Q: The target is a protein-tyrosine-phosphatase from Dehalogenimonas, possibly just one domain of it. Its sequence is: MNKILFVCYANMCRSPMAEVLYKANMGRRQDEVQSCGTGAEDGCPASPGSVKAIARYQDNSGRPLSLRNHKSQALNHPLLKWADLVLTTDIGRSHSVRRFAPEEAYKVFTIGEFVGSGDQVPDPVGGTDADYQRCAKQLDDMTKLVASRLNDIENGRFTTEVASV

The starting design, an 82-residue minibinder, is: QDFDSKDDEIANQLKFILHMRLKARLRKEGVKIKDEDDFDSEINEAADKLLKLVKEGKSKEEVEAEMEKELDRIVEILKARQ

Structure prediction before any mutation:
């Protein structure tokens, strides 16, 4: 069981969607998951576009995923200390987290870096329902790869480029 | 001792992998660790040894084998603290 923190800017769109999608996609893993934002205010609901987009996906019992009870939270030192792995939507968020807590930098990756794709997750804010749906689909695919990569790392398979330097 | 930014990246990756694999091994072996327990020094020591092998141009297989030895050593230290 690992403690995973997803990070975006406002914690109203991308990181809340990643949080609930990861919980749906982690299979037999018993990970704890939270999300936060580098520029978030505490207590804000998830954006309506995110609530709508995420409802197209289901949990392990077949029930639609929901962000209706989501409350945003700002990045803070307790959350970073709690986390075993910090996954950001883009390189700018990774830089912000590393500056905020340099001692935690070793566990900070973009989701794309972590899964080996290099993709970043664009902010859907101000977009159409299709933009939010595209964002949710991207995060659905990426969170499946996160769970798979954690299994690989824990099983002793060397899946990083560490020795190639 | 001074490292460039690339060495810091490699060291962070090694530290992360060591952390994840150690926690997985402890779960499998039923070894409980308290939240207050500090094994950062053991992880940092192992990461430094592995970084040295990487800088010496050792193969991925050699680095992996040494990582597994370091994990075995740390697990035994933590078991002895039970």
């Amino acid at each position: 069981m690992n403690k995973i923190l997803f990070v975006c800017y406002a914690n109203m769109c991308r990181s809340p969607m990643a949080e609930v999608l990861y919980k749906a996609n982690m299979g037999r893993r018993q990970d704890e998951v939270q999300s936060c934002g580098t520029g978030a205010e505490d207590g804000c609901p998830a954006s309506p576009g995110s609530v709508k987009a995420i409802a197209r996906y289901q949990d392990n019992s077949g029930r639609p995923l929901s962000l209706r009870n989501h409350k945003s939270q700002a990045l803070n030192h307790p959350l970073l200390k709690w986390a075993d792995l910090v996954l950001t939507t883009d390189i700018g968020r990774s830089h912000s987290v590393r500056r905020f807590a340099p001692e935690e930098a070793y566990k900070v990756f973009t989701i794309g870096e972590f899964v080996g794709s290099g993709d970043q997750v664009p902010d859907p804010v101000g977009g159409t329902d299709a933009d939010y749906q595209r964002c949710a689909k991207q995060l659905d695919d990426m969170t499946k790869l996160v769970a798979s990569r954690l299994n690989d790392i824990e099983n002793g398979r060397f899946t990083t480029e560490v020795a190639s330097v | 001792q001074d490292f460039d930014s690339k060495d810091d990246e490699i060291a962070n990756q090694l530290k992360f992998i060591l952390h994840m694999r150690l926690k997985a091994r402890l779960r499998k072996e039923g070894v409980k660790i308290k939240d207050e327990d500090d094994f950062d020094s053991e992880i940092n020591e192992a990461a430094d040894k592995l970084l040295k092998l990487v800088k010496e141009g050792k193969s991925k297989e050699e680095v992996e084998a040494e990582m597994e030895k370091e994990l075995d050593r740390i697990v035994e230290i933590l078991k002895a603290r039970q």

Where does it sit?

A: Its first helix lies across a patch that includes the target's D84, L85, Y106, F109 and I153. Its first and third helices also meet the target's C-terminal tail, from G156 to V165. All structures and binding effects here are computed, so however plausible, they are not measurements.

Q: I'm thinking about K15L+M20F+E68R for the binder. Worth it?

A: Probably not; binding is predicted to fall sharply. L15 gives up the lysine's contact with the target's Y106. F20 reaches more of the target, adding L150 and E154, but the binder's K23 loses its packing against target D84. Position 68 makes no lasting contact either way, and no single substitution can be blamed.

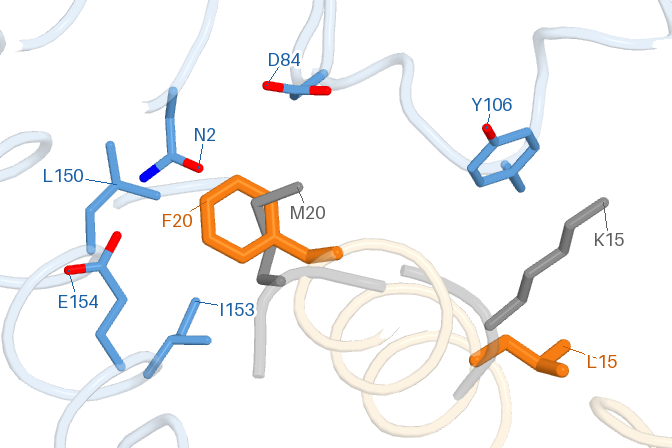
M20F and K15L near the target's Y106, L150 and I153, with old side chains gray, new ones orange and target residues blue. In every panel, a dashed line is a polar contact in that particular model; the text goes by what most predictions agree on, which may be fewer bonds.

Q: How would N12F+F16Q+E68R change the interaction?

A: It is predicted to weaken it greatly, leaving no reliable bound arrangement. In the baseline, the best design so far, F16 nestles among the target's L85, Y106, K107, F109 and F114. A polar glutamine in that largely hydrophobic pocket is the likeliest cause, though it isn't tested alone.

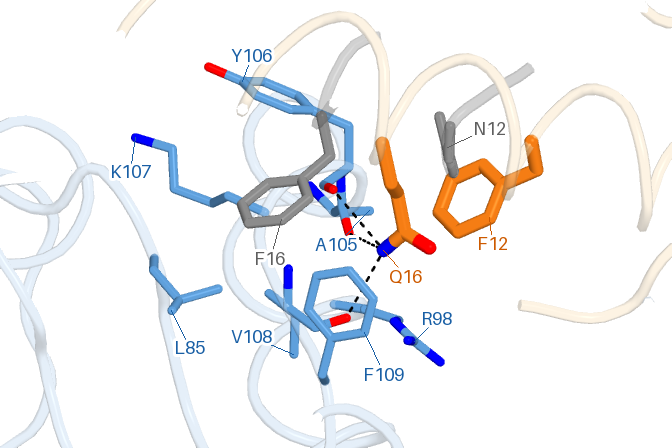
F16Q and N12F with the target's L85, Y106, K107 and F109.

Q: What happens to affinity when K15F+I17Y is introduced?

A: Predicted affinity falls. F15 still leans on the target's Y106. Y17 trades the isoleucine's contact with target F158 for I153, V162 and a hydrogen bond to R149. The larger, more polar ring may fit poorly beside the tail, but the contacts don't settle it.

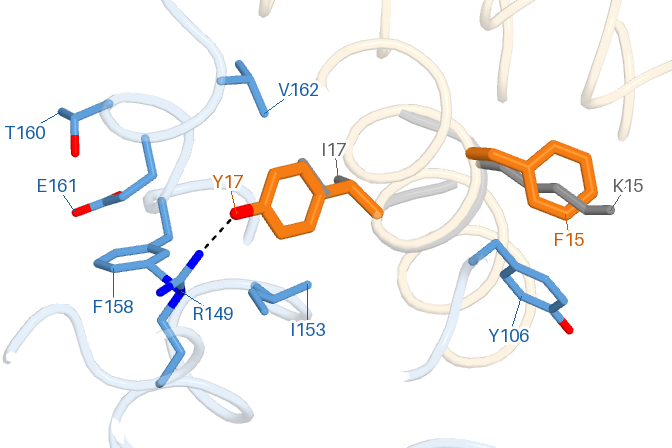
I17Y and K15F with the target's Y106, R149, I153 and F158.

Q: Does L14Q+R27Q reduce affinity?

A: No, it is predicted to stay about the same, and the baseline stands. Q14 lets go of the target's V162 and only grazes A163. Q27 keeps the hydrogen bond to the backbone of target M1 but loses the salt bridge to E154, which seems dispensable here.

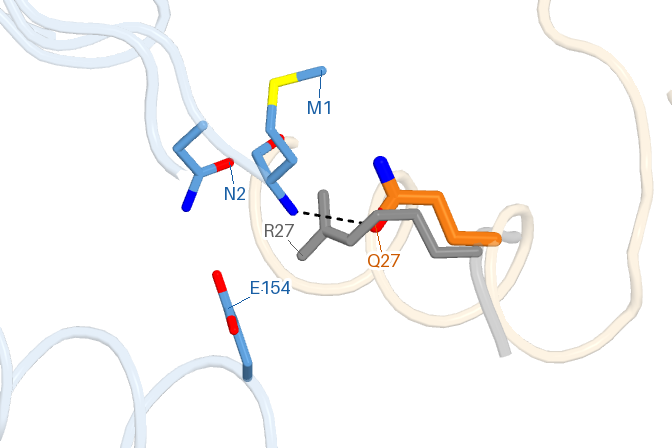
R27Q beside the target's M1, N2 and E154.

Q: Is N12F+E64K worth making?

A: Not for binding; little change is expected, so neither is kept. F12 adds the target's A105 to its Y106 contact, and K64 gains a hydrogen bond to the backbone of target G156. But the binder shifts: F16 and I17 pick up the target's V162 while Q13 and L14 lose it. Gains and losses may cancel.

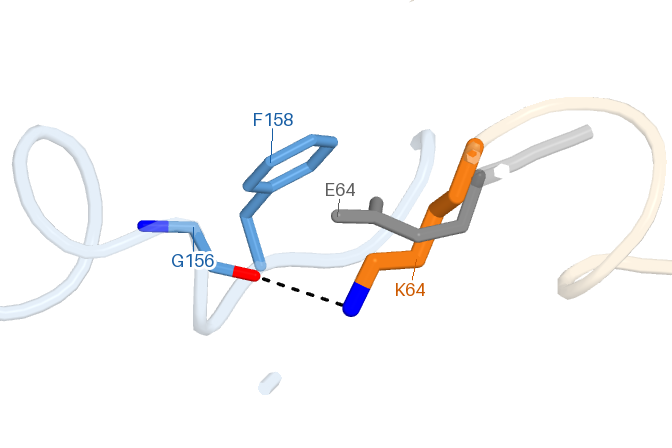
E64K beside the target's G156 and F158.

Q: How would I10V+R21E affect the interaction?

A: It would weaken it, by prediction. The binder's R21 donates hydrogen bonds to the target backbone at I153 and R157. Glutamate cannot, and it brings negative charge near the target's E154. The shorter V10 loses target V165, and the binder shifts, breaking R27's salt bridge to E154.

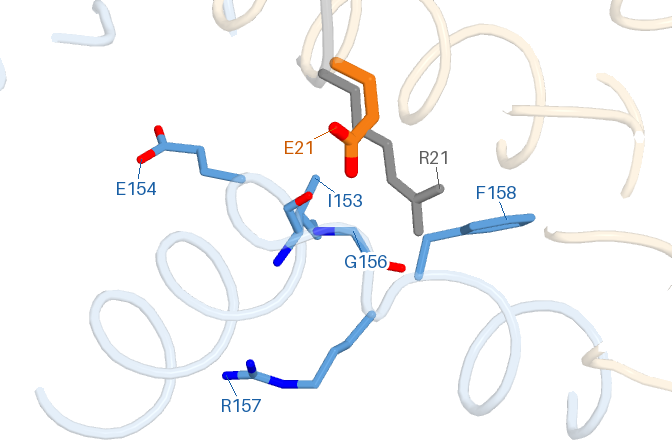
R21E with the target's I153, E154, G156 and R157.

Q: What happens to affinity with I10L+H19F+R21V?

A: Computed affinity falls. L10 moves from the target's V165 to V162, and F19 adds target D84 to its Y106 contact, while the binder's F16 loses Y106. V21 merely brushes target F158. Both replacements of R21 remove its backbone hydrogen bonds, which suggests they matter, although position 10 changes both times too.

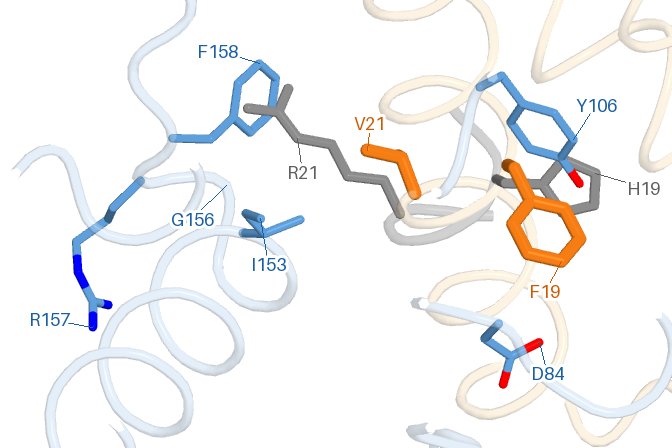
R21V and H19F with the target's D84, Y106, I153 and F158.

Q: Does D2N+E64K lower affinity?

A: No, it is predicted to raise it greatly, and this variant becomes the baseline. K64 still lies against the target's F158 and now hydrogen-bonds to the backbone of G156 and F158, as an amine can and a carboxylate cannot to a carbonyl. The binder's Q13 gains backbone hydrogen bonds to target V162 and A163, so the tail looks better secured. The binder's N2 has no lasting target contact. Still, E64K brought no predicted gain alongside N12F, so lysine can't take all the credit.

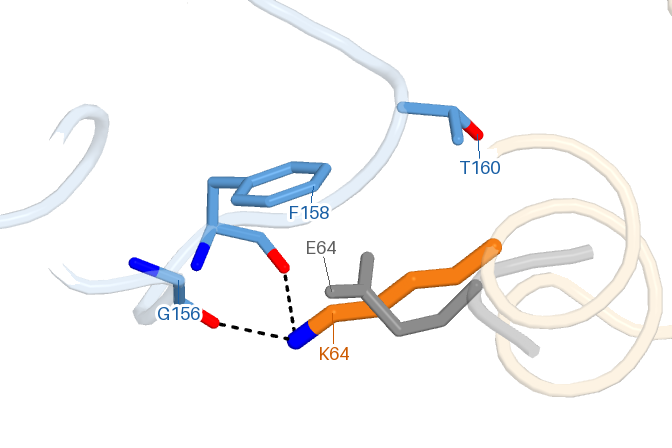
E64K with the target's G156, F158 and T160.

Q: I'm considering E9Y+E68L. Worth it?

A: Probably not; weaker binding is predicted. E9 rests against the target's V165 and E68 grazes F158, whereas neither replacement holds on to anything. The binder's Q13 also loses its backbone hydrogen bonds, so the tail seems to loosen.

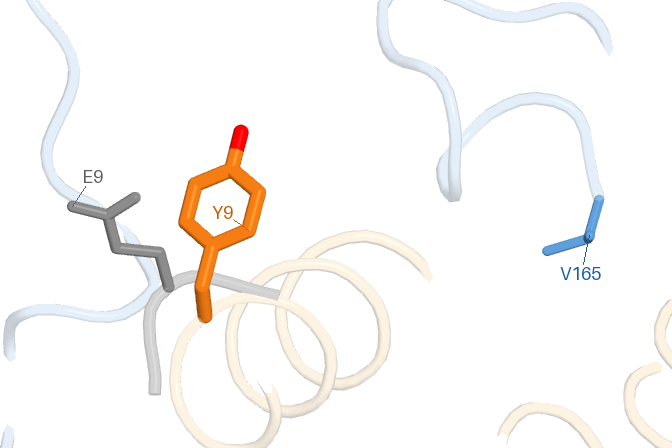
E9Y near the target's V165.

Q: How would K60H+E68R change the interaction?

A: The prediction is a much weaker one. H60 swaps the lysine's salt bridge with target E161 for backbone hydrogen bonds to S164 and V165. The binder shifts, and its Q13, F16 and I17 lose interactions with target V162. Every variant containing E68R fares far worse, so that substitution is also suspect, though its own contacts don't show why.

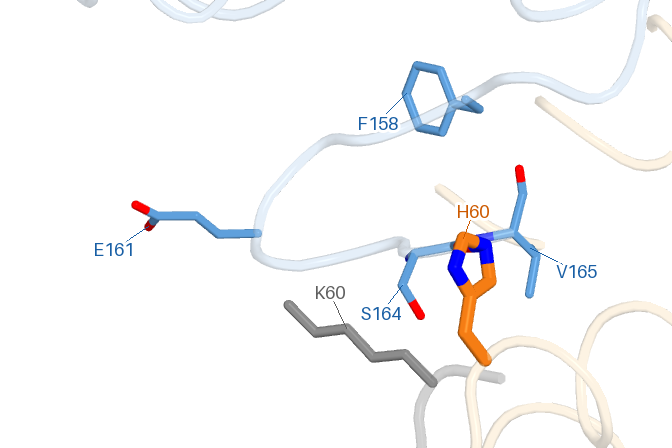
K60H with the target's E161, S164 and V165.

Q: What happens to affinity when I17L+E36D goes in?

A: Predicted affinity rises, and both join the baseline. L17 keeps the target's I153, F158 and V162 and adds T160. Leucine is as hydrophobic as isoleucine but branches farther from the backbone, which may suit this hollow. Position 36 has no lasting contact before or after, making L17 the likelier contributor.

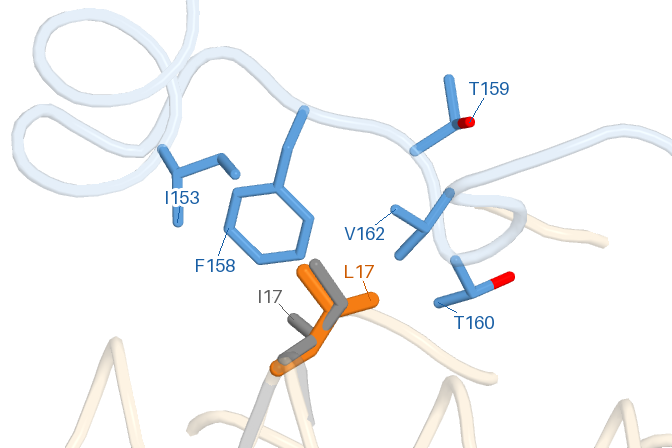
I17L among the target's I153, F158, T160 and V162.

Q: Does M20I+K49Q reduce affinity?

A: No, predicted affinity is about level, and the baseline is unchanged. M20 only skims the target's N2, D84, L150 and I153, while I20 settles against I153. Position 49 stays clear of the target. The binder's D35 gains a salt bridge to target K3, with no evident benefit.

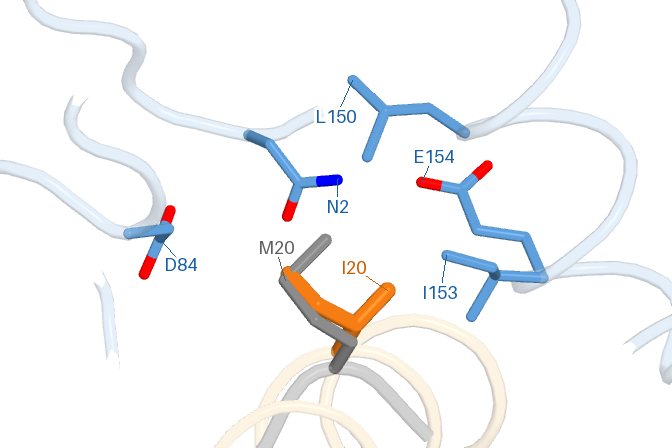
M20I with the target's N2, D84, L150 and I153.

Q: Would L17Q+H19Y+K23L be worth it?

A: Probably not; a large loss of binding is predicted. Q17 leaves the hydrophobic hollow, and L23 cannot keep the lysine's salt bridge to target D84. The binder shifts, with Y19 moving from the target's Y106 to I153 and F158. Losing a nonpolar anchor and a charge pair together plausibly unseats the helix.

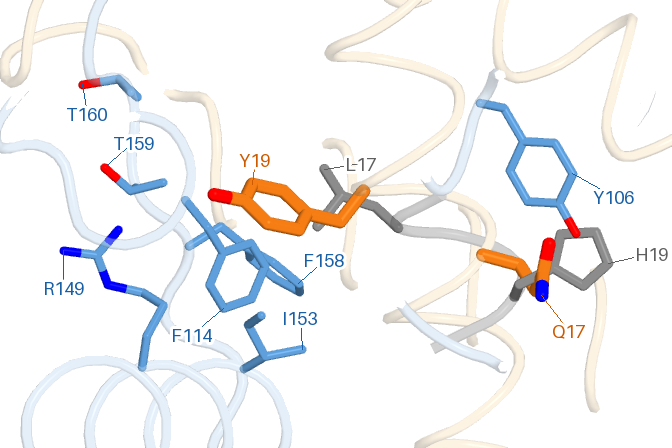
L17Q and H19Y with the target's Y106, I153, F158 and T160.

Q: How would L14Q+R27F change things?

A: It is expected to weaken binding. Q14 replaces leucine's packing against the target's T160 with a hydrogen bond to its backbone. F27 loses the target's M1 and E154 altogether. L14Q was tolerated with R27Q, which still bonded to M1, so phenylalanine may be the problem, though the baseline has changed since.

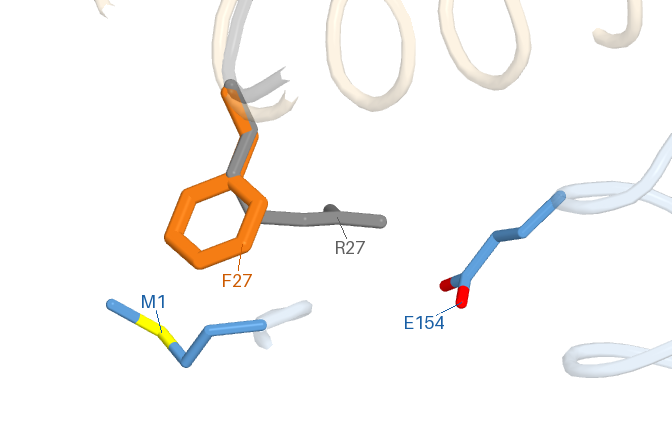
R27F near the target's M1 and E154.

Q: What happens to affinity with D4Y+N12F+M20I?

A: Modelled affinity rises, and this variant is the new baseline. Y4 reaches the target's R98 and A105, where aspartate had no lasting contact, and F12 covers both as well as Y106. Aromatic rings lie well against arginine and small nonpolar side chains. I20 again meets target I153. The binder's E9 gains a salt bridge to R98, and its H19 a hydrogen bond to target D84. N12F and M20I each appeared earlier without a gain, so Y4 or the combination may be responsible.

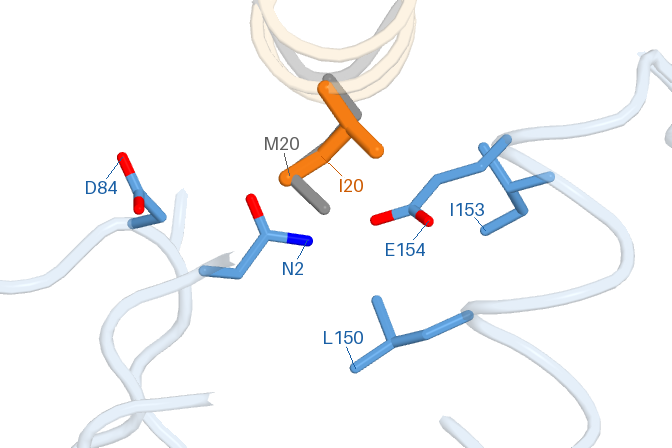
M20I beside the target's L150, I153 and E154.

Q: Does F12H+H19F+K64E reduce affinity?

A: Yes, the predicted drop is large. H12 keeps the target's Y106 but loses R98 and A105. F19 adds contact with target K107 but cannot hydrogen-bond to D84. E64 forfeits the backbone hydrogen bonds to target G156 and F158. Separate parts of the interface suffer at once, and their shares are unclear.

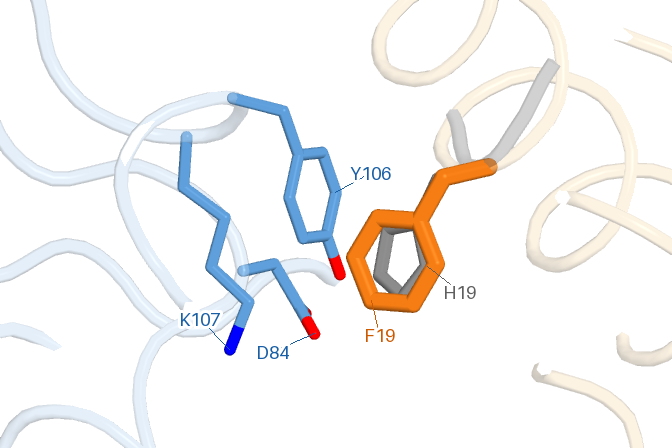
H19F with the target's D84, Y106 and K107.

Q: I'm thinking about F3Y+Y4M+R27Q. Worth it?

A: Probably not; binding is predicted to fall. Y3 loses the phenylalanine's contact with the target's R99, and M4 hardly reaches R98. Q27 again keeps its bond to target M1 without the E154 salt bridge. Since R27Q was tolerated earlier, the loop substitutions look more likely to be at fault.

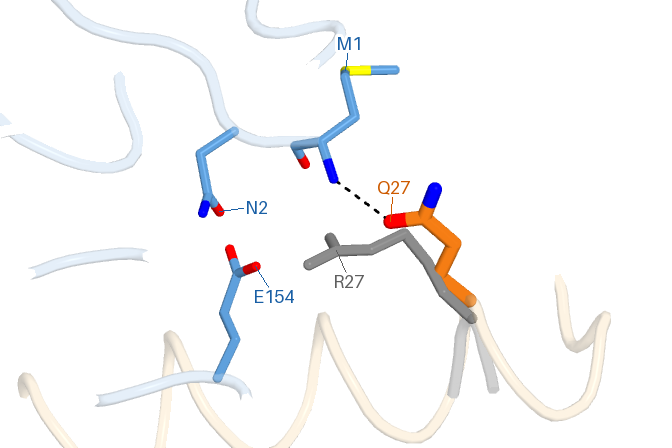
R27Q next to the target's M1, N2 and E154.

Q: Which design comes out best overall?

A: The one carrying D2N+D4Y+N12F+I17L+M20I+E36D+E64K. It is predicted to bind far better than the start, with a confidently modelled interface. Its sequence is: QNFYSKDDEIAFQLKFLLHIRLKARLRKEGVKIKDDDDFDSEINEAADKLLKLVKEGKSKEEVKAEMEKELDRIVEILKARQ

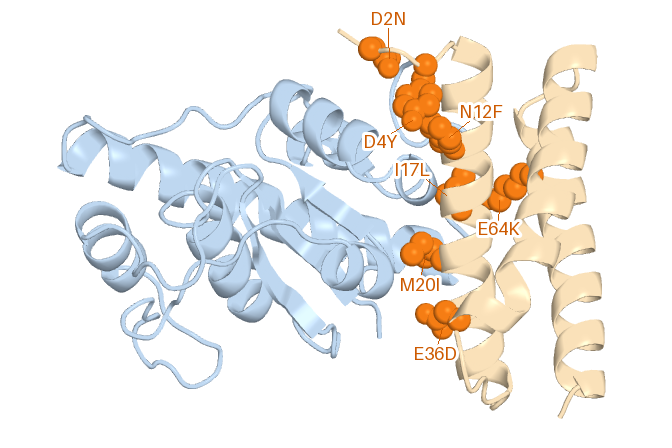
The final complex, with the target pale blue, the binder pale orange and side chains that differ from the start as orange spheres.

Q: So what does this target want from a binder?

A: The predictions favor a hydrophobic core on the first helix: F16 in the pocket around the target's L85, Y106 and F109, and leucine at 17 against I153 and the tail. They also favor aromatic rings at binder positions 3, 4 and 12, covering the target's R98, R99, A105 and Y106.

Around that core, they favor hydrogen-bond donors for the target's exposed backbone, namely the binder's Q13, R21, R27 and K64. The target's acidic residues pair with binder H19 and K23 at D84, and K60 at E161. Position 20 accepts methionine or isoleucine.

They argue against glutamine at 16 or 17, losing the arginine at 21, purely nonpolar side chains at 19, 23 or 27, and replacing E68. Each of those comes from combined substitutions, so the individual cautions remain inferences.